Fitting a nanobody to a response regulatory domain

A surface that mixes charged and oily groups sets a binder an awkward chemical problem. Covering the oily groups is favourable, but each polar group covered with them gives up water and needs a new partner. The site considered here, on a response regulatory domain-containing protein from Bacteroidota, is such a surface, with acidic and basic side chains lying close to phenylalanine, proline and isoleucine. Every structure and every change in binding described below is a prediction, and none has been measured.

The target sequence, which may be one domain of the protein: MIKVLLVDDSAIIRKSIKSSLDKQPEIQVIGECKDGKEVIPFLQHLKPDVILMGNCMPILNGIETTKLVKDQFPEIKVIGFSCDDDIITKEAFFKNGAVDFLSKYETDNGTLVLKINSCCSVVKG

The starting nanobody: QVQLVESGGGLVQAEGSLRLSCLVSGDGFEYGLKGWYRQAPGKQREFVARIYYPDSTDYADSVRGRFTISKDNSKKTLYLQMGSLQPEDTAVYYCRLDTRGSYWGQGTQVTVSS

This is the structural model for those sequences.
């Protein structure tokens, strides 16, 4: 069971992702945050295996939130998930400790599921 | 220390309604993963409903549209409003909280007579 926290400003996007992930018996959404500012308080009480981290959030963006998460909860994996898929954005997520990055425009729900499984299914050896 | 106490179970006639409550003591209610499970005689415990931060809900297909999960953060109480009850809803109902650990209540019996 892979526990997922969804972090994105758009309720429509979060609902779409949740609908896709709820079809996967090995994946469970355990929380949703609409802004990066909510993430650290959430993690004090309930820890996911992976965070799907959007970027364009008004108070604390995903790139900065990723740094805070990795500084305080290094065991939690972060996948950047953003409409802005330019090289600068991707590199910033990876620099701050994300393990992967997915473009909202280029990623279908099947690819998202594969990436979650890949990052959180510790290779058998 | 986190403790969960269910109440509100009992005997009800088919098509009736019942409201279960789960009072949580200790920390972690607001952000924790909150849910109801049930176990009928001779069956495995099964998921009924959950609510997770901030207010998102999931339901088992067998109860969707008939049951409503809700919460009151100020009272640290989780609820399950059960409507259109049928004999197959007869079970022991358990509340669960996941926050820095996993916690279960002792369960409350719901019996639906035909």
């Amino acid at each position: 069971m892979i526990k997922v926290l969804l972090v994105d400003d758009s309720a429509i996007i979060r609902k779409s992702i949740k609908s896709s992930l709820d079809k996967q018996p090995e994946i469970q959404v355990i929380g949703e945050c609409k802004d990066g500012k909510e993430v650290i308080p959430f993690l004090q009480h309930l820890k996911p295996d992976v965070i799907l981290m959007g970027n364009c959030m008004p108070i604390l963006n995903g790139i900065e939130t990723t740094k805070l998460v990795k500084d305080q909860f290094p065991e939690i994996k972060v996948i950047g998930f953003s409409c802005d898929d330019d090289i600068i954005t991707k590199e910033a997520f990876f620099k701050n400790g994300a393990v992967d990055f997915l473009s909202k425009y280029e990623t279908d729900n099947g690819t998202l599921v594969l990436k979650i499984n890949s990052c959180c299914s510790v290779v058998k050896g | 220390q986190v403790q969960l106490v269910e109440s509100g179970g009992g005997l009800v006639q088919a098509e009736g309604s019942l409201r279960l409550s789960c009072l949580v003591s200790g920390d972690g209610f607001e952000y924790g993963l909150k849910g109801w499970y049930r176990q009928a005689p001779g069956k495995q415990r099964e998921f009924v409903a959950r609510i997770y931060y901030p207010d998102s809900t999931d339901y088992a297909d067998s109860v969707r549209g008939r049951f409503t999960i809700s919460k009151d953060n100020s009272k640290k109480t989780l609820y399950l409003q059960m409507g259109s009850l049928q004999p197959e809803d007869t079970a022991v109902y358990y509340c669960r909280l996941d926050t820095r650990g996993s916690y279960w209540g002792q369960g409350t019996q719901v019996t639906v007579s035909s």

Residues are numbered sequentially along each chain, with no antibody numbering scheme. Each mutant is made from, and compared with, the best design so far, called the parent. Substitutions are always in the binder.

1. The first mutant is p.Pro54Ala, in CDR2, where the proline rests against the target's Glu32. Once this substitution is made, the predicted interaction is severely undermined. The mutant has no reliable bound position. Proline restricts the backbone, so its loss may loosen the loop that presents the binder's Tyr52 and Tyr53.

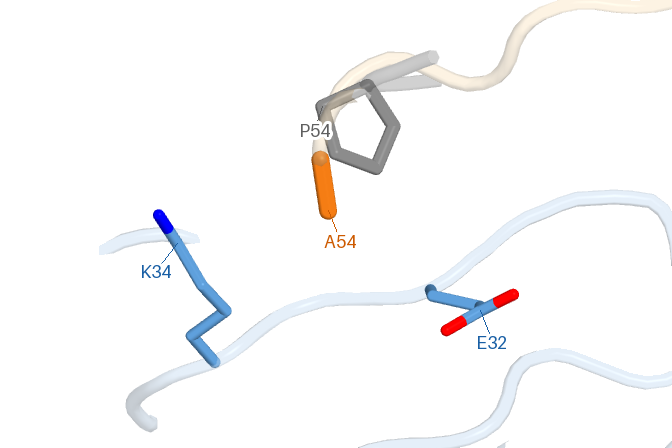
The p.Pro54Ala substitution beside target Glu32 and Lys34, with the old side chain gray, the new one orange and target residues blue. Only one of the repeated predictions is pictured each time, with dashes for its possible hydrogen bonds; the text follows the consensus of the predictions, so the two can differ.

2. Next comes p.Gly28Ala + p.Tyr53His. Gly28, in CDR1, only grazes the target's His45. Tyr53 pairs its backbone with that of target Glu32, hydrogen bonds to Glu38 and lies against Phe42. Relative to the parent, the pair makes the modelled interaction far weaker, and no trustworthy complex emerges. Histidine may be too short to do tyrosine's work, or alanine may distort CDR1, but the two effects cannot be separated.

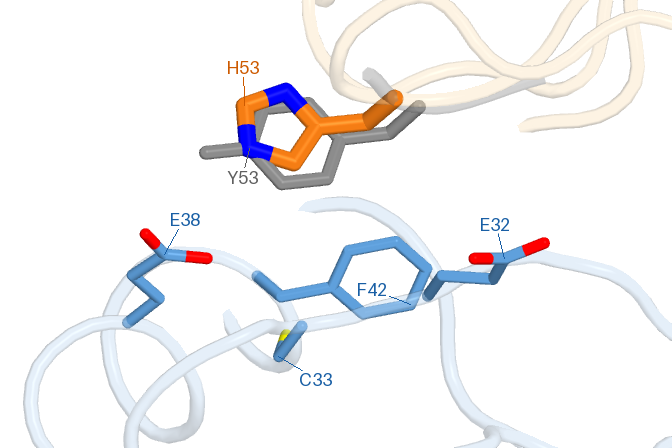
The p.Tyr53His substitution with target Glu32, Cys33, Glu38 and Phe42.

3. In p.Tyr52Phe + p.Tyr53Lys, both CDR2 tyrosines change. Tyr52 covers the target's Lys18 and the stretch from Val29 to Glu32, hydrogen bonding to Glu32, while Tyr53 spans Glu38 and Phe42. This mutant is expected to bind much less strongly than the parent. Its placement is uncertain. One position loses a hydroxyl and the other an entire aromatic ring, and either loss could be responsible.

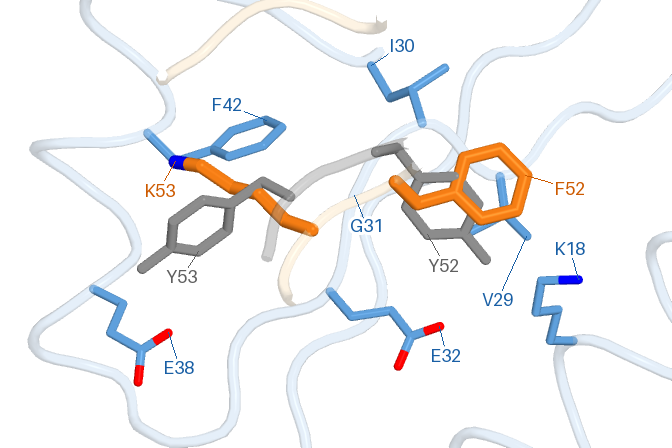
The p.Tyr52Phe + p.Tyr53Lys mutant laid onto the parent's pose, with target Lys18, Val29 to Glu32, Glu38 and Phe42.

4. The p.Arg50Trp substitution replaces a CDR2 arginine that makes only glancing contact with the target's Gln28. In silico, affinity declines relative to the parent. The tryptophan does settle against Gln28, so more contact is not enough. A bulky ring may cover the polar amide without giving it a hydrogen-bonding partner.

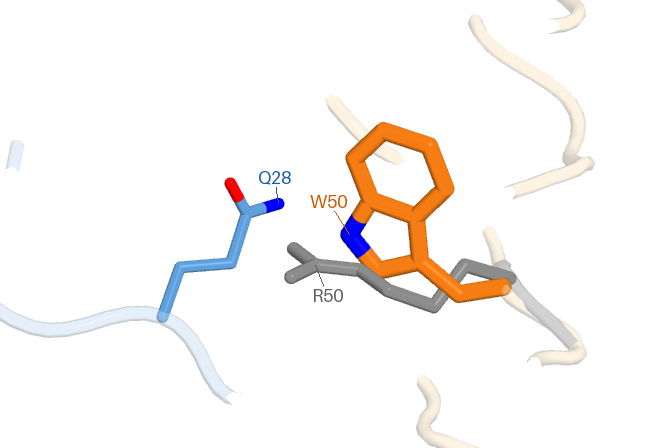
The p.Arg50Trp substitution next to target Gln28.

5. The mutant p.Asp27Asn + p.Leu33Tyr alters CDR1, where Asp27 brushes the target's His45 and Leu33 lightly meets Gln28, Ile30 and Leu46. With both changes in place, computed binding is badly undermined, and the binder has no dependable pose. The faint original contacts do not explain this. Crowding by the tyrosine or loss of the aspartate's charge could each contribute.

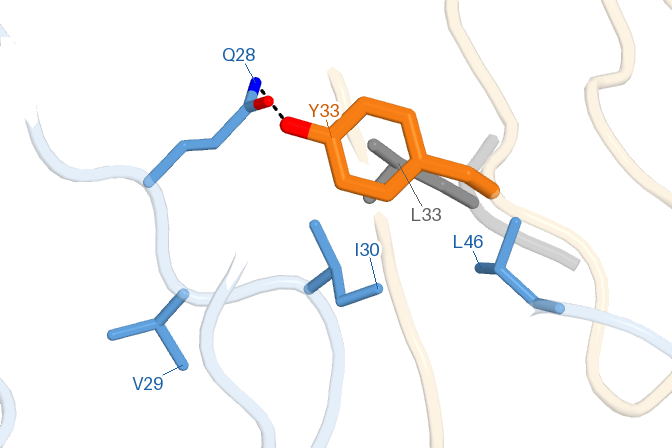
The p.Leu33Tyr substitution among target Gln28, Val29, Ile30 and Leu46.

6. With p.Arg50Gln, the arginine at the edge of target Gln28 becomes a shorter, neutral residue. Compared with the parent, this makes the predicted interaction stronger. Gln50 now hydrogen bonds to Gln28. Amides can both donate and accept such bonds, and glutamine seems to have the right reach here. This mutant becomes the parent.

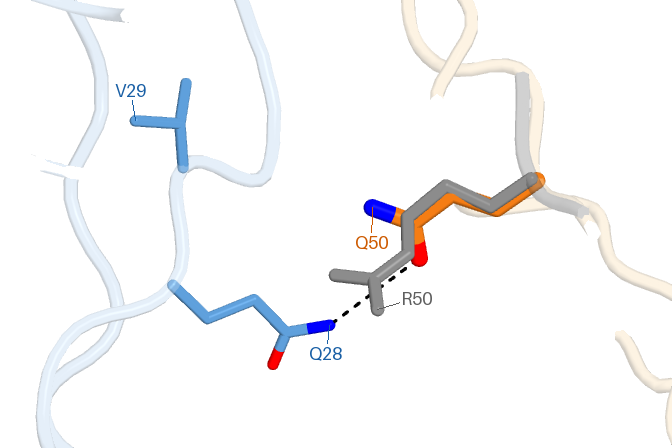
The p.Arg50Gln substitution with target Gln28 and Val29.

7. The p.Pro54Ala substitution returns, now alongside Gln50, and again removes the ring that lies against target Glu32. The mutant is predicted to bind far less strongly than its parent, with no convincing bound arrangement. The same result in both backgrounds supports the idea that proline helps to shape CDR2.

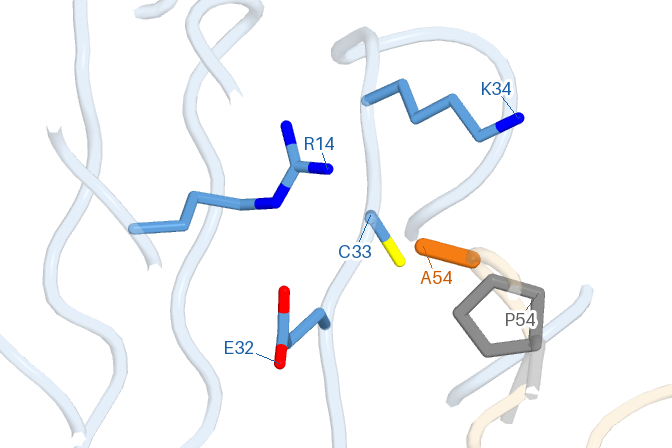
The p.Pro54Ala substitution with target Arg14, Glu32, Cys33 and Lys34.

8. In CDR1, p.Tyr31Met replaces a ring that sits on the target's Pro41, Phe42 and His45. Computed affinity falls below the parent's. Methionine touches the same residues, but the binder's Tyr53 loses its hydrogen bond to target Glu38. A flat, rigid ring probably suits this patch better than a flexible chain, and may also steady the nearby CDR2 contacts.

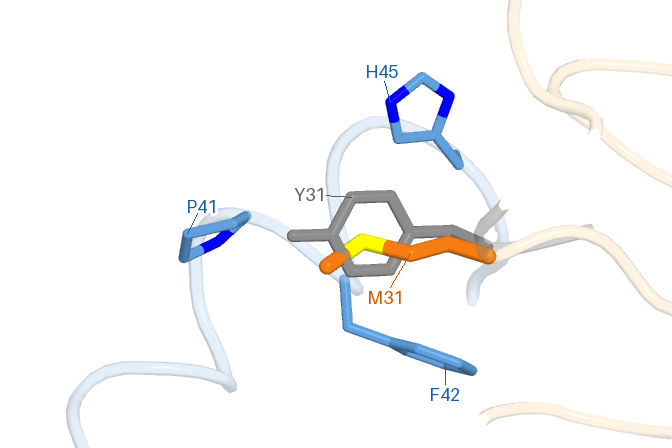
The p.Tyr31Met substitution against target Pro41, Phe42 and His45.

9. The p.Gln50Ser substitution shortens the side chain that hydrogen bonds to target Gln28. Once it is made, the modelled interaction is greatly weakened, and the binder cannot be placed with confidence. Serine is polar but probably too short to reach. That alone may not account for so large a loss, since the original arginine also lacked this bond.

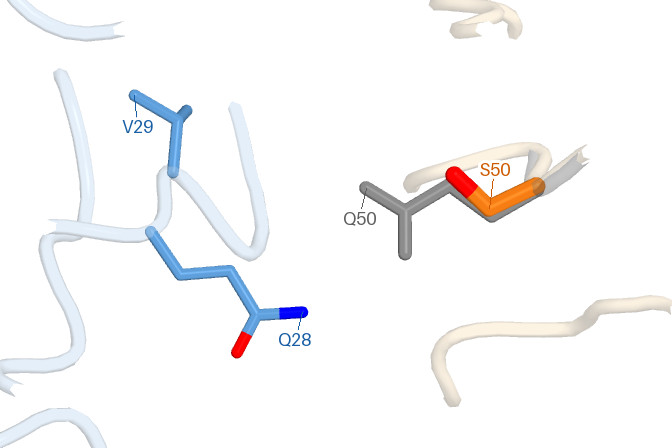
The p.Gln50Ser mutant laid onto the parent's pose, with target Gln28 and Val29.

10. With p.Tyr53Asn, a small amide replaces the tyrosine that engages target Glu32, Glu38 and Phe42. Against the parent, this makes the predicted interaction much weaker, and no credible pose results. Asparagine can form hydrogen bonds, but it probably cannot reach Glu38 while also covering Phe42.

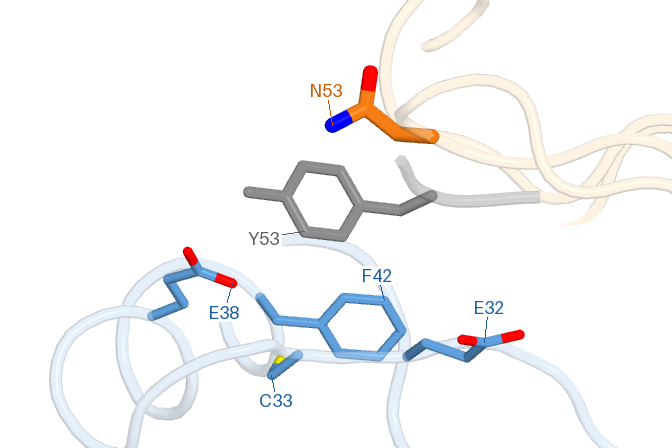
The p.Tyr53Asn substitution with target Glu32, Cys33, Glu38 and Phe42.

11. In CDR3, p.Thr99Ala replaces a threonine that hydrogen bonds to the backbone of target His45. The mutant is expected to bind far less strongly than the parent. Alanine merely skims His45 and Leu46, and a new contact between binder Tyr53 and target Cys33 does not compensate. The likely cost is the lost hydrogen bond, which a methyl group cannot make.

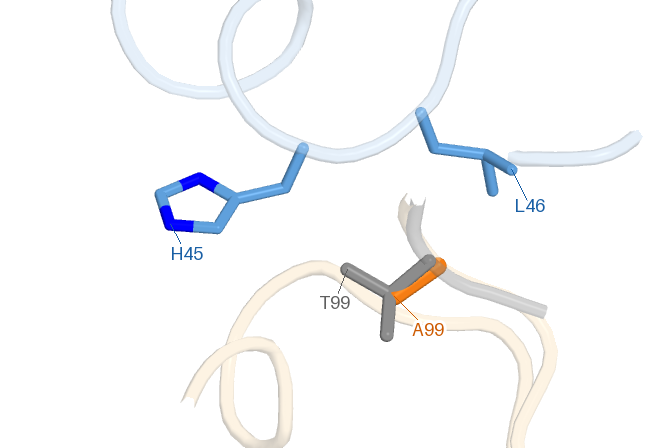
The p.Thr99Ala substitution near target His45 and Leu46.

12. The p.Thr99Asp substitution puts a carboxylate in place of the same hydroxyl, the partner of the target's His45 backbone. In silico, affinity is about on par with the parent's. Aspartate hydrogen bonds to His45 and nestles against it, apparently trading one polar link for another of similar value. The parent keeps Thr99.

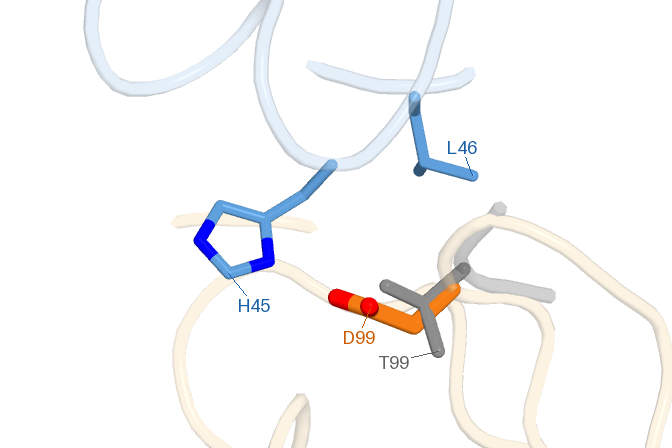
The p.Thr99Asp substitution near target His45 and Leu46.

13. The p.Tyr53Trp substitution enlarges the ring that lies on target Phe42 and bonds to Glu38. With tryptophan in place, the computed interaction is sharply undermined, leaving the binding geometry unresolved. Being aromatic does not seem to be sufficient. The indole is wider than tyrosine's ring and holds its hydrogen-bond donor in a different place.

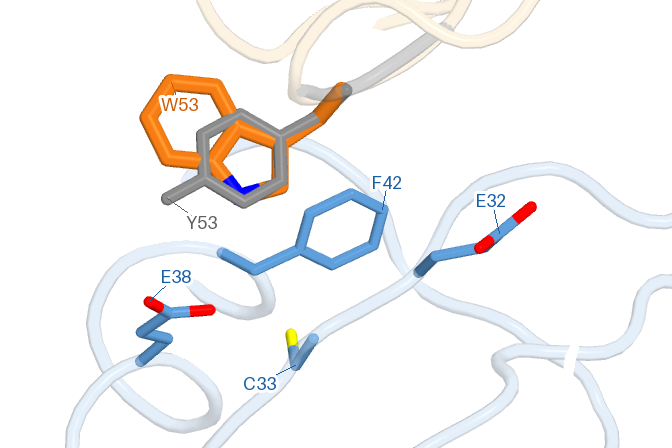
The p.Tyr53Trp substitution with target Glu32, Cys33, Glu38 and Phe42.

14. The mutant p.Gly28Asn adds a side chain where CDR1 just brushes target His45. Relative to the parent, it makes the predicted interaction far weaker, with no well-defined complex. So slight a contact does not explain the result. The loop may need glycine's backbone freedom, or it may have no room for a side chain.

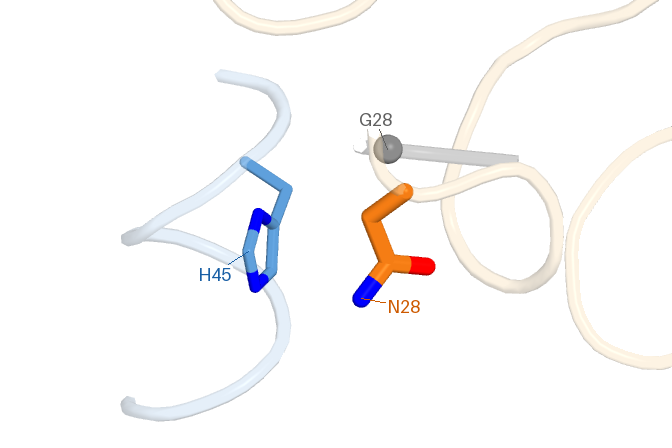
The p.Gly28Asn substitution near target His45.

15. In p.Arg100Ser, CDR3 loses an arginine that lies along target His45, pairs backbones with it and hydrogen bonds to the backbone of Gln44. Binding is predicted to be much weaker than the parent's. Serine keeps the backbone pairing but loses the other interactions. This suggests that the long side chain matters, both for covering the histidine and for reaching Gln44.

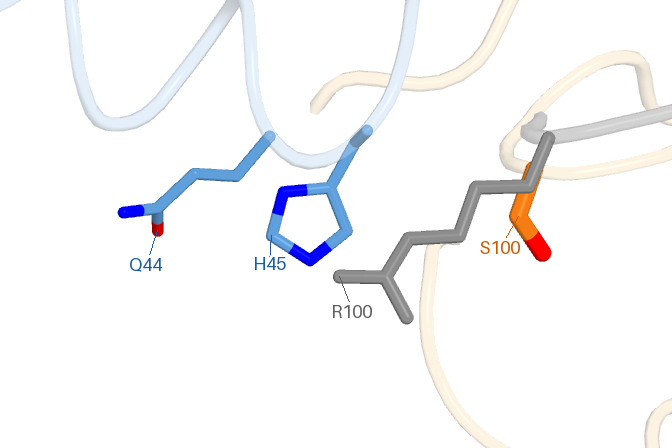
The p.Arg100Ser substitution with target Gln44 and His45.

16. The pair p.Ser56Gly + p.Thr99Ser trims CDR2 and CDR3 together. Ser56 hydrogen bonds to target Glu32, and Thr99 to the backbone of His45. Computed affinity improves over the parent's. Ser99 retains its bond, whereas Gly56 makes no lasting contact, so the contacts do not explain the gain. Glycine might ease the CDR2 turn, or serine might fit more comfortably, but neither is tested alone. Both substitutions pass into the new parent.

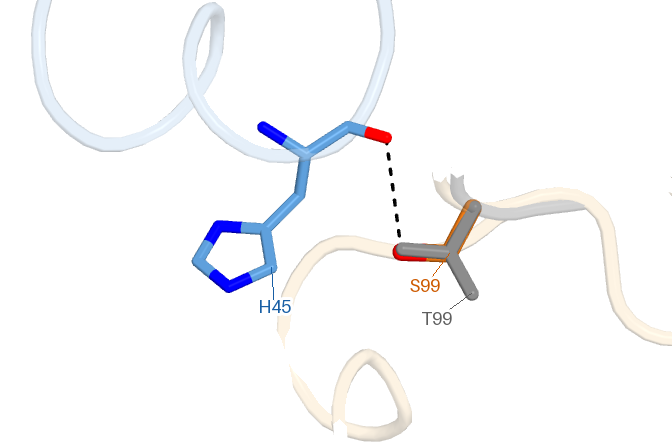
The p.Thr99Ser substitution beside target His45.

17. The p.Tyr53Arg substitution brings a positive charge to the position that contacts target Glu32, Glu38 and Phe42. Once it is made, the modelled interaction is heavily undermined, and no reliable pose is found. Arginine could in principle pair with either glutamate, but charge seems a poor replacement for a rigid ring tipped with a hydroxyl.

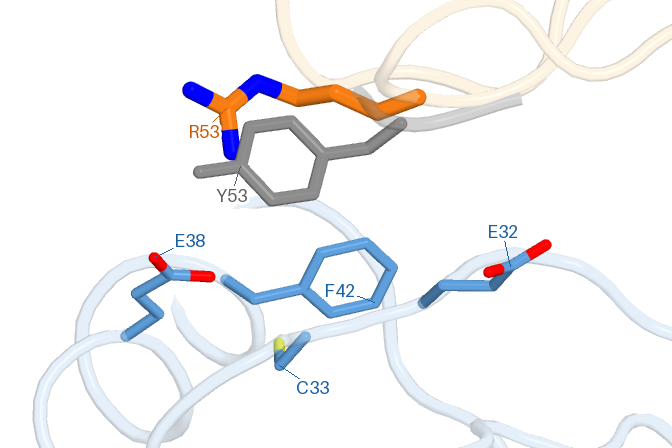
The p.Tyr53Arg substitution with target Glu32, Cys33, Glu38 and Phe42.

18. With p.Tyr52Arg, arginine replaces the ring that covers target Lys18 and Val29 to Glu32 and hydrogen bonds to Glu32. Compared with the parent, this makes the predicted interaction much weaker. Arginine forms a salt bridge with Glu32, bonds to the Val29 backbone and leans on Lys18 and Ile30. However, it brings its charge close to the positive Lys18, and binder Ser99 loses its bond to target His45. Repulsion and reduced coverage probably outweigh the new salt bridge.

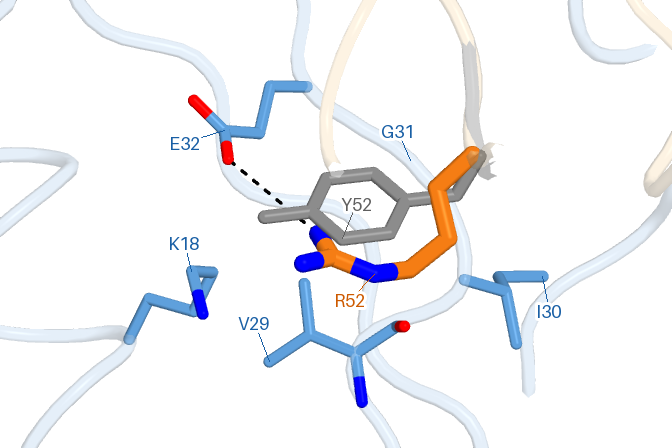
The p.Tyr52Arg substitution with target Lys18, Val29, Ile30, Gly31 and Glu32.

The best design overall is mutant 16, which carries p.Arg50Gln + p.Ser56Gly + p.Thr99Ser. It is predicted to bind far better than the starting nanobody, and its interface is modelled with confidence.

The final sequence: QVQLVESGGGLVQAEGSLRLSCLVSGDGFEYGLKGWYRQAPGKQREFVAQIYYPDGTDYADSVRGRFTISKDNSKKTLYLQMGSLQPEDTAVYYCRLDSRGSYWGQGTQVTVSS

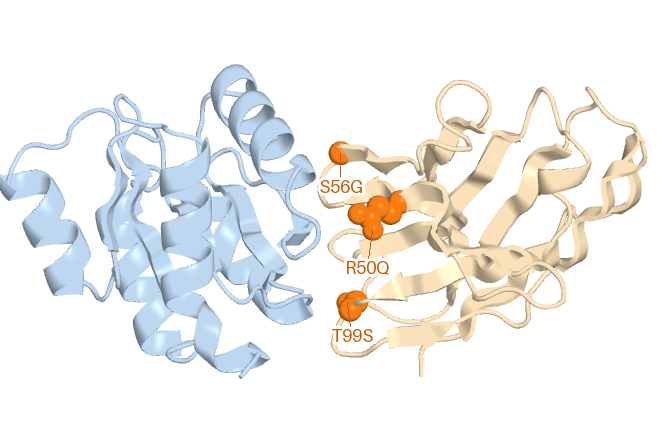
The whole final complex, with the target pale blue, the binder pale orange and the side chains that differ from the start shown as orange spheres.

For this target, the predictions favour a binder centred on Tyr52, Tyr53 and Pro54 in CDR2. The tyrosines combine broad contact with hydrogen bonds to the target's Glu32 and Glu38, and the proline probably holds them in place. The binder's Asp58 adds a salt bridge to target Lys18 but also sits near the like-charged Asp22, and it is never varied. At binder position 50, glutamine is the best residue tried, although its bond to target Gln28 is not a steady feature of the final model.

Around the target's His45, the predictions favour an aromatic ring at binder position 31, a small hydrogen-bonding side chain at 99 and the long reach of arginine at 100. Glycine is accepted at 56, at least alongside Ser99, and is best kept at 28. The changes to avoid are any of the tested replacements for Tyr53, alanine at 54 or 99, tryptophan or serine at 50, and a positive charge at 52, where the target's Lys18 lies close to Glu32.